# A nanobody against a bacterial monooxygenase, side chain by side chain

A proline stands at the head of a helix on the antibiotic biosynthesis monooxygenase of a Geodermatophilaceae bacterium. It marks the site considered here, a stretch of helical surface with neighbouring loops and strand. All structures and binding changes below come from computation, with nothing measured at the bench.

The target: MIIVLAQASARPEHRDALAEALTRASVTSRNDPGCLAYSFHSDVEDANAFTSIERWENREDLDAHLATPHVAELIGGLQGKVTGPPVITVYEVSSSSVVG

The starting nanobody: QVQLVESGGGLVQAGGSLRLSCAASGITLRNYDMGWYRQAPGKERELVAGIDSLGGTTYYADSVKGRFTISRDNAKNTVYLQMNSLKPEDTAVYYCAAWRIYPDFEFYWGQGTQVTVSS

Predicted structure:
């Protein structure tokens, strides 16, 4: 199982447009094979900071997702709306459990 | 310094054809995914066609499927868009783009080339 955090900051004048694009990307990405969870989150201390939290069955499914046209469209649409390149961190999970 | 330079745009009558070229310098396109985006006046830039770095997978927007063909020539460091059966709705500035996510995120735009399809 793979966890991915993708982090990007909106330029303030494009924050709402970016949030809308990230909402559409989340809906579409949940339908990609191997996607177990996918959502974007705004930082409560910085409304311009967005982080995805994603779970994927395996690296192959993540790589296939990243090669889809809808990801290409999202990547192109970020241009001019973000303050810098997104930072994408992939975690390979060795174990997990629920507390409680 | 990375540059993507489009050529081949122009004015064409509906039903006609154009071939766009995008030549890259400063990067080796074999290692990048590539795409053609377009932007009509007052609209957002949209992905029209894409081709992955391995050259095995292509993408086309529904509005152009069957009429447009993307291809790459890694030896010439160039990507092409063959546009057939052009419609007035295809009128836009067309942008070449190259990107990769690994090892670090990179994305580059070309300068754009105008395509105008008259009825």
């Amino acid at each position: 199982m793979i966890i991915v955090l993708a982090q990007a900051s909106a330029r303030p004048e494009h924050r709402d447009a970016l949030a809308e694009a990230l909402t559409r990307a989340s809906v579409t990405s949940r339908n990609d094979p191997g996607c177990l969870a996918y959502s974007f989150h705004s930082d409560v201390e910085d409304a311009n900071a967005f982080t995805s939290i994603e779970r994927w069955e395996n690296r192959e499914d993540l790589d296939a997702h990243l090669a889809t046209p809808h990801v290409a469209e999202l990547i192109g649409g970020l241009q001019g709306k973000v303050t810098g390149p997104p930072v994408i961190t992939v975690y390979e999970v060795s174990s997990s459990s629920v507390v409680g | 310094q990375v540059q993507l330079v489009e050529s081949g745009g122009g004015l064409v009558q509906a039903g006609g054809s154009l071939r766009l070229s995008c030549a890259a310098s400063g990067i080796t396109l074999r290692n990048y995914d590539m795409g053609w985006y377009r932007q009509a006046p007052g609209k957002e830039r949209e992905l029209v066609a894409g081709i992955d770095s391995l050259g095995g997978t292509t993408y086309y927007a529904d509005s152009v499927k069957g009429r447009f063909t993307i291809s790459r020539d890694n030896a010439k460091n160039t990507v092409y868009l063959q546009m057939n059966s052009l419609k007035p709705e295809d009128t836009a500035v067309y942008y070449c783009a190259a990107w990769r996510i690994y090892p670090d995120f990179e994305f580059y735009w070309g300068q754009g080339t105008q395509v105008t399809v008259s009825s």

Numbering is sequential along each chain and follows no antibody scheme. At the outset, the binder's Leu47 and Tyr59 rest on that proline, target Pro69. Framework Tyr37 hydrogen-bonds to the backbone of target Ala72, framework Trp109 lies on target Gly76 and Gln79, and CDR3 supplies the other contacts. Every change is made in the binder, and each mutant is compared with the parent, the best design up to that point.

## Ile101 to Leu and Phe105 to Asp

In CDR3, Ile101 packs on target Leu66, and Phe105 on target Ile75 and Pro86. The pair of changes is predicted to reduce affinity sharply. No reliable binding pose emerges. A carboxylate on that nonpolar surface is a likely cost, but the two effects cannot be separated.

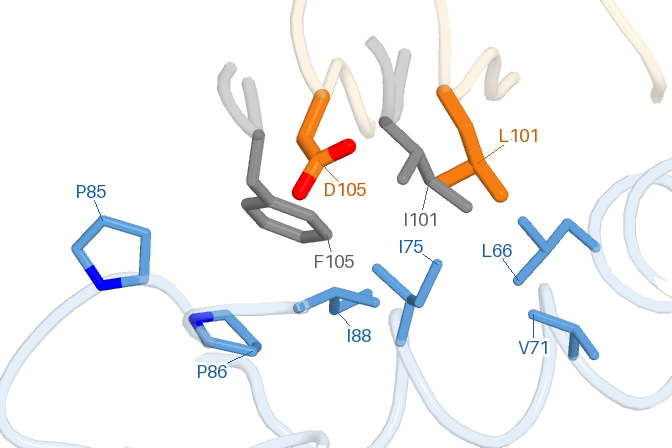
Ile101 to Leu and Phe105 to Asp near target Leu66, Ile75 and Pro86, with old side chains gray, new ones orange and target residues blue. The close-ups each come from a single predicted structure, whose polar contacts are dashed; only those that persist from model to model count as bonds in the text.

## Ile101 to Pro and Phe107 to Tyr

Ile101 sits on target Leu66, while Phe107, further along CDR3, covers target Ile75, Gly76 and Gln79. Relative to the parent, the modelled interaction is much weaker, and the nanobody's placement becomes uncertain. Proline may distort the loop, or the added hydroxyl may fit poorly.

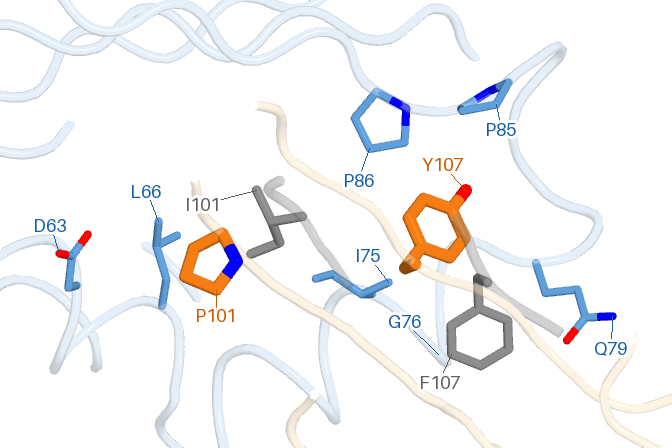
Ile101 to Pro and Phe107 to Tyr, with target Leu66, Ile75, Gly76 and Gln79.

## Phe105 to Arg

Here the ring on target Ile75 and Pro86 is replaced by itself. With arginine, the binder is expected to grip far less well. It finds no dependable pose, probably because a flexible, charged side chain is a poor cover for a hydrophobic patch.

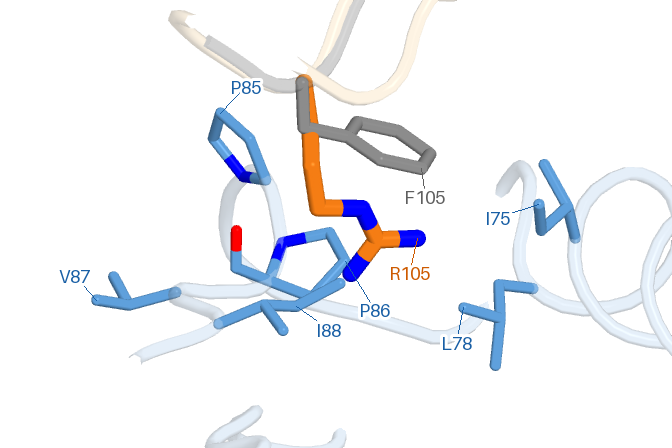
Phe105 to Arg, laid onto the parent's pose, near target Ile75, Pro85 and Pro86.

## Ile101 to Glu and Phe105 to Tyr

These changes affect the residues on target Leu66 and on target Ile75 and Pro86, respectively. The mutant shows a large predicted loss of affinity, with no trustworthy pose. Both changes bring polar groups to nonpolar contacts, and either could be responsible.

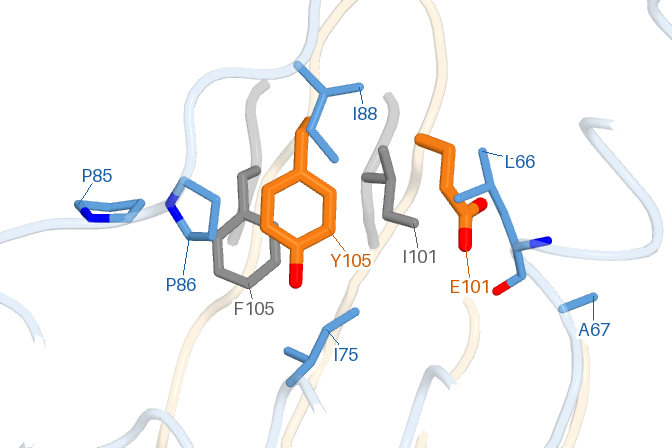
Ile101 to Glu and Phe105 to Tyr beside target Leu66, Ile75 and Pro86.

## Tyr102 to Asp

Tyr102 of CDR3 lies against target Arg59 and Leu66. The substitution lowers predicted affinity. Aspartate forms a salt bridge with target Arg59 but leaves Leu66, and the ion pair apparently does not repay the lost packing.

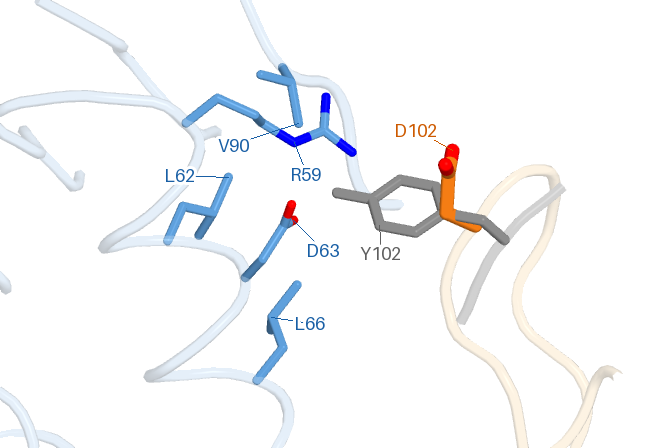
Tyr102 to Asp, with target Arg59 and Leu66.

## Trp99 to Pro and Phe105 to Leu

Trp99 of CDR3 rests on target Ala72, and Phe105 on target Ile75 and Pro86. The computed verdict is strongly destabilizing for binding, and the pose is left unresolved. Two aromatic side chains go at once and proline constrains the backbone, so we cannot tell whether leucine alone would serve.

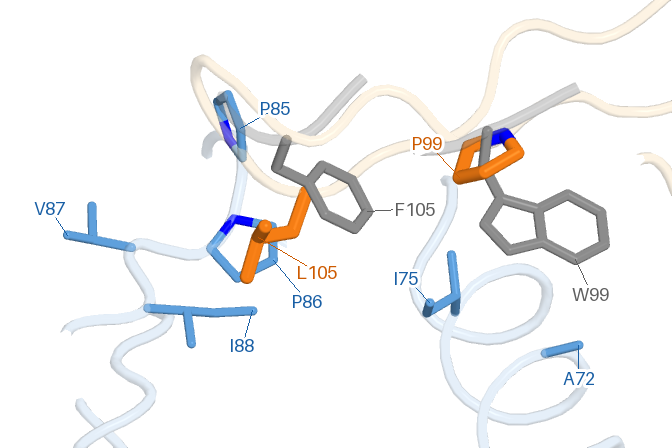
Trp99 to Pro and Phe105 to Leu, laid onto the parent's pose, near target Ala72, Ile75 and Pro86.

## Ile101 to Asp

This time the residue on target Leu66 changes alone. The change is predicted to be severely affinity-reducing. No convincing pose remains, which suggests that this position needs hydrophobic packing and cannot pay for stripping water from a charge.

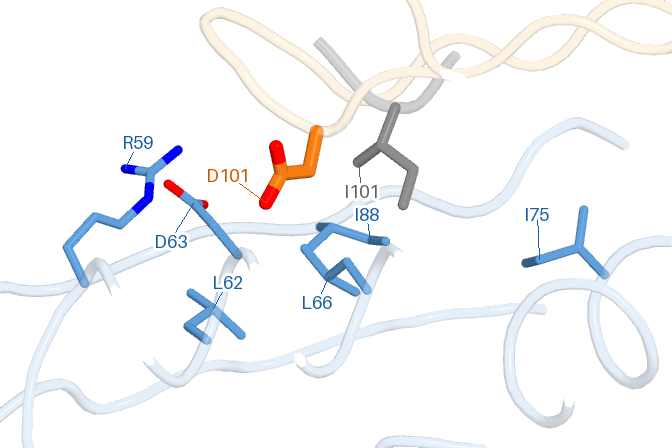
Ile101 to Asp, with target Leu66 and Ile75.

## Leu54 to Arg and Gly55 to Arg

Neither of these CDR2 residues touches the target steadily. Together, the changes make the modelled interaction stronger. Arg54 forms a salt bridge with target Asp63, and Arg55 with target Glu60. Elsewhere, binder Glu44 pairs with target Lys81, Asp52 meets target Ala67, and Tyr59 reaches target Ala72.

Long cationic side chains plausibly suit this acidic helix face, though neither arginine can take the credit alone. This mutant becomes the parent.

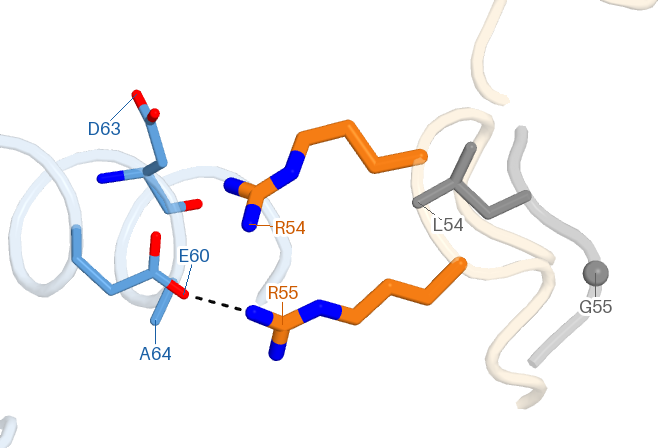
Leu54 to Arg and Gly55 to Arg, with target Glu60 and Asp63.

## Tyr102 to Leu

In the new parent, Tyr102 contacts target Arg59, Leu66 and Val90. With leucine, the binder is predicted to grip better. The side chain gives up Arg59, keeps Leu66 and Val90, and adds target Ile88. A branched hydrocarbon seems to fit this aliphatic cluster better than a phenol does. Leu102 is carried forward.

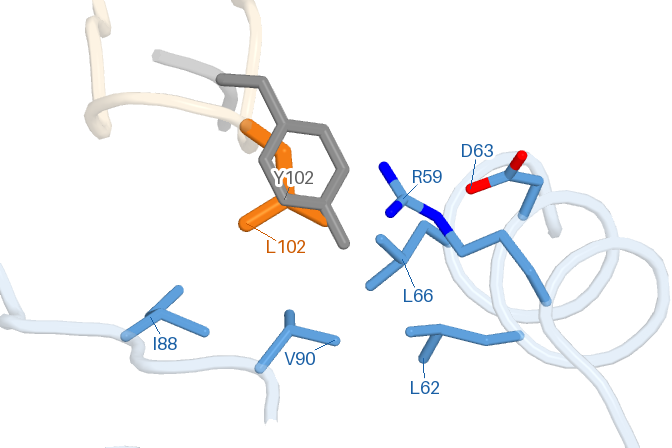
Tyr102 to Leu among target Arg59, Leu66, Ile88 and Val90.

## Tyr59 to Lys

The binder's Tyr59, in CDR2, packs on target Pro69 and Ala72. Predicted affinity falls steeply. Lysine still touches Pro69 and hydrogen-bonds to the backbone of target Ala67, but loses Ala72. Aromatic rings stack well on proline, and a flexible chain probably cannot match that fit.

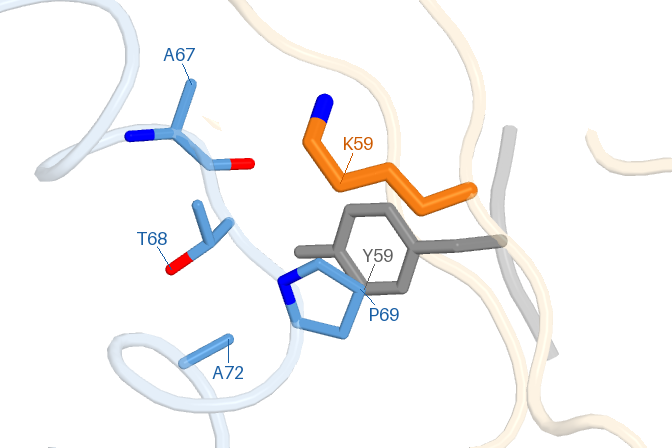
Tyr59 to Lys, with target Ala67, Pro69 and Ala72.

## Arg54 to Lys and Leu102 to Val

Arg54 at this stage simply packs against target Asp63, while Leu102 contacts target Leu66, Ile88 and Val90. The double substitution reduces computed affinity. Lys54 makes a salt bridge with Asp63, but Val102 only grazes target Arg59. Valine's shorter reach is the likelier cause, although neither change is isolated.

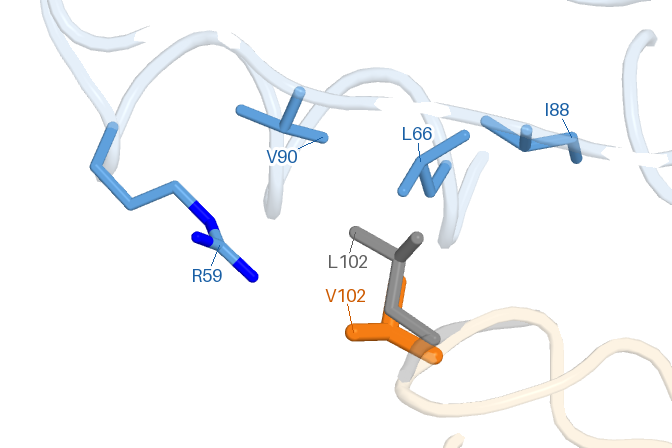
Leu102 to Val, with target Arg59, Leu66, Ile88 and Val90.

## Asp52 to Gln

Asp52 of CDR2 makes only glancing contact with target Ala67. The change is predicted to stabilize binding. Glutamine packs on Ala67 and hydrogen-bonds to its backbone, while the contacts of Arg54 with target Asp63 and Tyr59 with target Ala72 drop away.

The longer amide can presumably donate a hydrogen bond to a backbone carbonyl, which a carboxylate cannot do. Gln52 joins the parent.

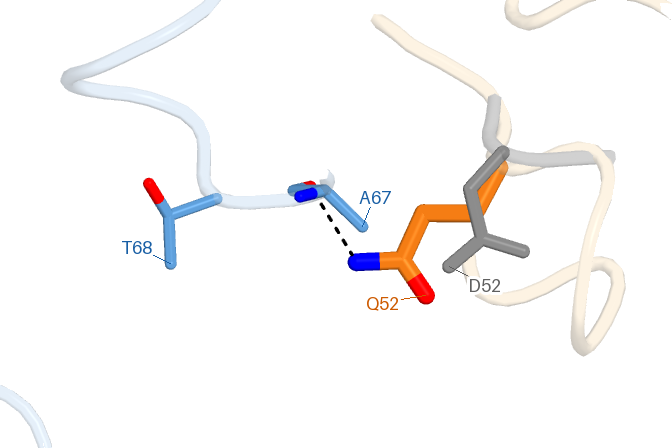
Asp52 to Gln beside target Ala67 and Thr68.

## Tyr59 to Gln

Binder Tyr59 now rests only on target Pro69. The prediction is a large drop in affinity. Glutamine keeps that contact, and binder Leu47 gains a backbone hydrogen bond to target Glu73. As with lysine, touching the proline seems no substitute for covering it with a ring.

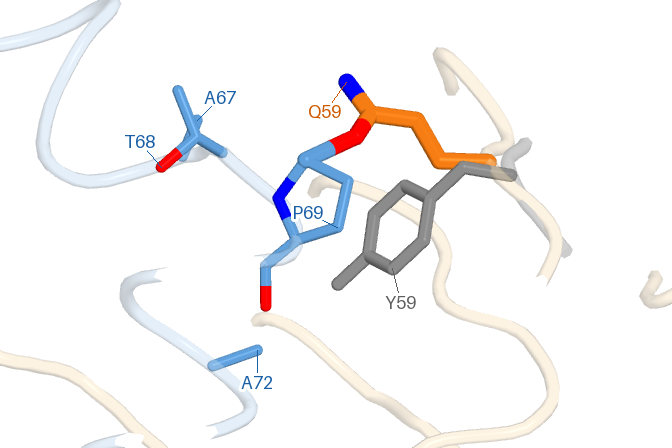
Tyr59 to Gln, with target Pro69.

## Tyr59 to Ala

The same ring on target Pro69 is cut back to a methyl group. The modelled interaction is weaker than the parent's. Alanine still touches Pro69, and the Leu47 bond to target Glu73 appears again. Losing the ring is the likely cost, but the contacts do not explain why alanine suffers less than lysine or glutamine.

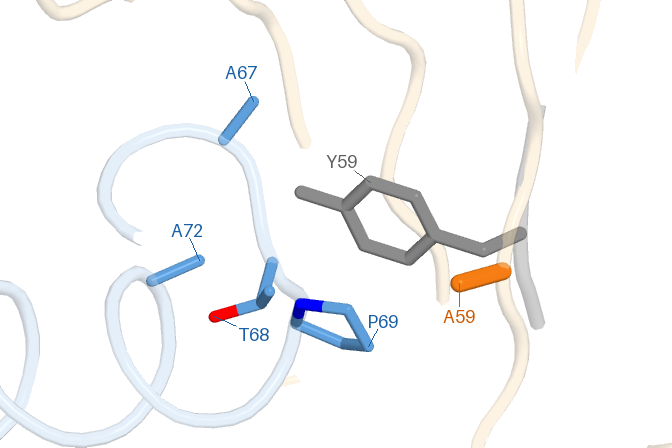
Tyr59 to Ala, with target Pro69.

## Trp99 to Phe

In this parent, Trp99 spans target Ala72 and Ile75. With phenylalanine, the binder is expected to hold less well. Both contacts persist, and binder Leu47 trades packing on target Glu73 for a backbone hydrogen bond. The contacts offer no clear reason, though the larger indole may simply cover more of the helix.

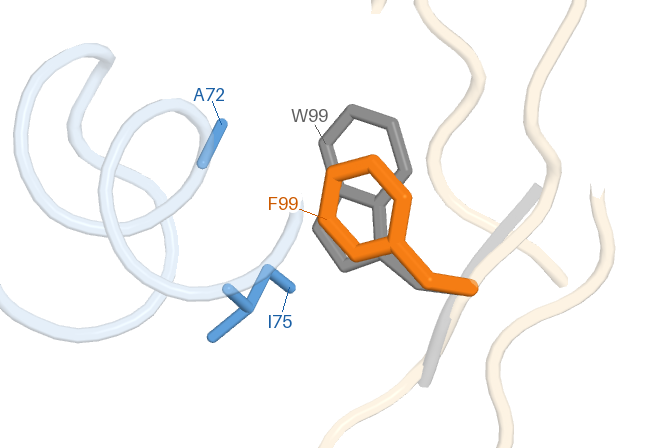
Trp99 to Phe, with target Ala72 and Ile75.

## Leu102 to Ser

Leu102 sits against target Leu66, Ile88 and Val90. The mutant shows a large computed loss of affinity. Serine makes no lasting contact, presumably being too short and polar for the cluster. Arg54 and Tyr59 regain target Asp63 and Ala72, and Leu47 again swaps packing for a hydrogen bond at target Glu73, without making up the difference.

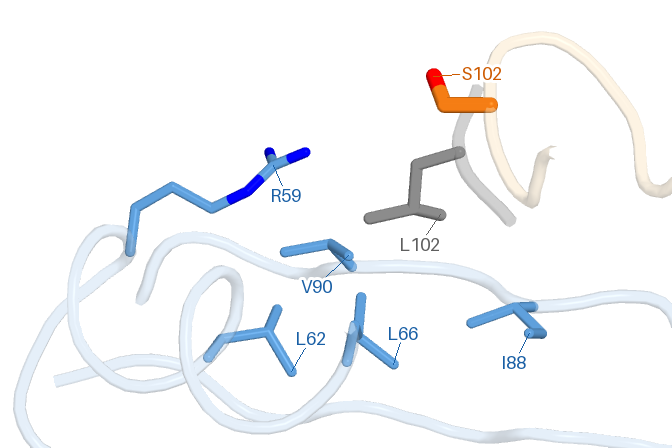
Leu102 to Ser, with target Leu66, Ile88 and Val90.

## Phe107 to Gly

Phe107 lies across target Ile75, Gly76 and Gln79. The substitution greatly reduces predicted affinity. Glycine has no stable contact, and the nanobody shifts, pulling Leu47 off target Pro69 and Leu102 off target Ile88. The ring probably helps seat the whole binder, and glycine may also loosen the loop.

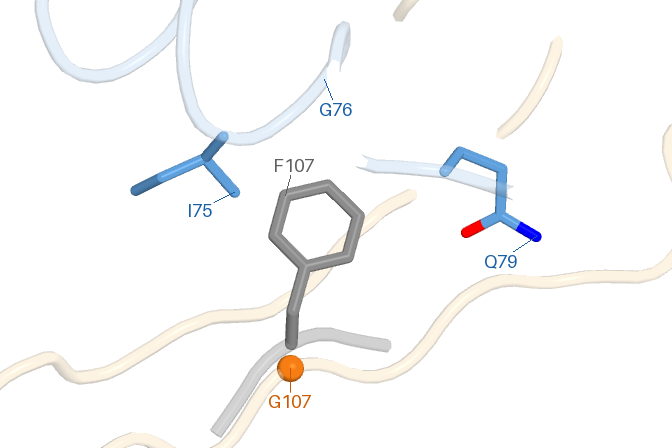
Phe107 to Gly, with target Ile75, Gly76 and Gln79.

## Gln52 to Asp and Leu102 to Arg

Gln52 bonds to the backbone of target Ala67, and Leu102 packs on target Leu66, Ile88 and Val90. The computed verdict is heavily destabilizing for binding. Asp52 merely brushes Ala67. Arg102 leaves the cluster and pairs with target Asp63, but comes close to the like charge of target Arg59. The pose moves, and Leu47 loses its packing on target Glu73. Both changes probably contribute, since each removes a residue that had improved the prediction.

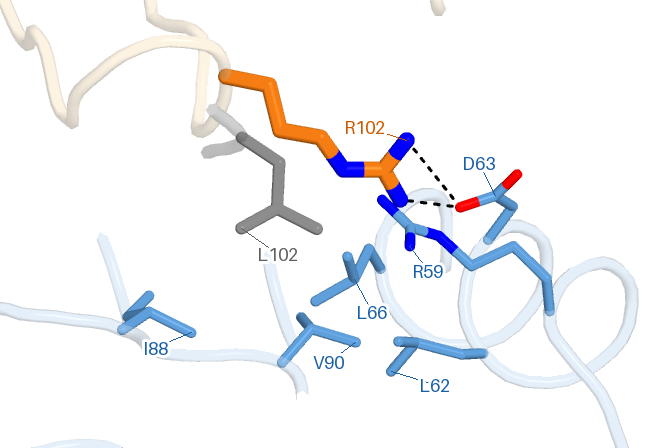
Leu102 to Arg among target Arg59, Asp63, Leu66, Ile88 and Val90.

## What this target wants from a binder

The best design carries Asp52 to Gln, Leu54 to Arg, Gly55 to Arg and Tyr102 to Leu. It has a confidently modelled interface and is predicted to bind far better than the starting nanobody.

Its sequence: QVQLVESGGGLVQAGGSLRLSCAASGITLRNYDMGWYRQAPGKERELVAGIQSRRGTTYYADSVKGRFTISRDNAKNTVYLQMNSLKPEDTAVYYCAAWRILPDFEFYWGQGTQVTVSS

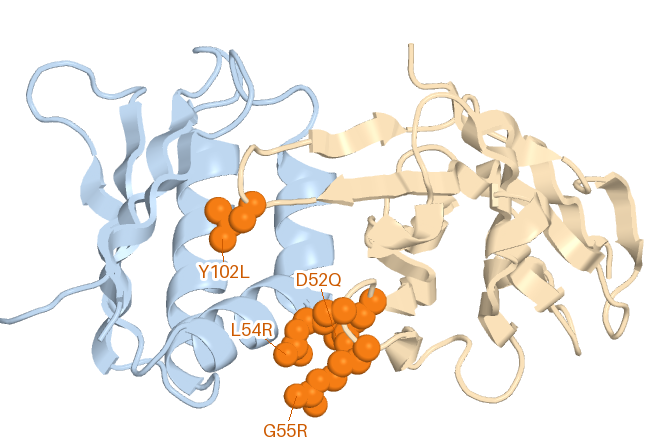
The final complex, with the target pale blue, the binder pale orange and the side chains that differ from the start as orange spheres.

The predictions favor a hydrophobic core built on CDR3, with Trp99, Ile101, Phe105 and Phe107 gathered around target Ile75. Position 102 does best with leucine, which reaches target Leu66, Ile88 and Val90, and binder position 59 with tyrosine over target Pro69. Framework Tyr37, Leu47 and Trp109 also contact the target, but their importance is untested.

Polar gains come from CDR2, through an amide at 52 for the backbone of target Ala67 and arginines at 54 and 55 facing the acidic helix. Of those two, only Arg55 keeps a salt bridge in the final model, with target Glu60.

The predictions argue against charge at 101, 102 or 105, against small side chains at 102 or 107, and against shrinking the rings at 59 or 99. On this surface, a new salt bridge or hydrogen bond is not expected to repay the loss of well-fitted nonpolar packing.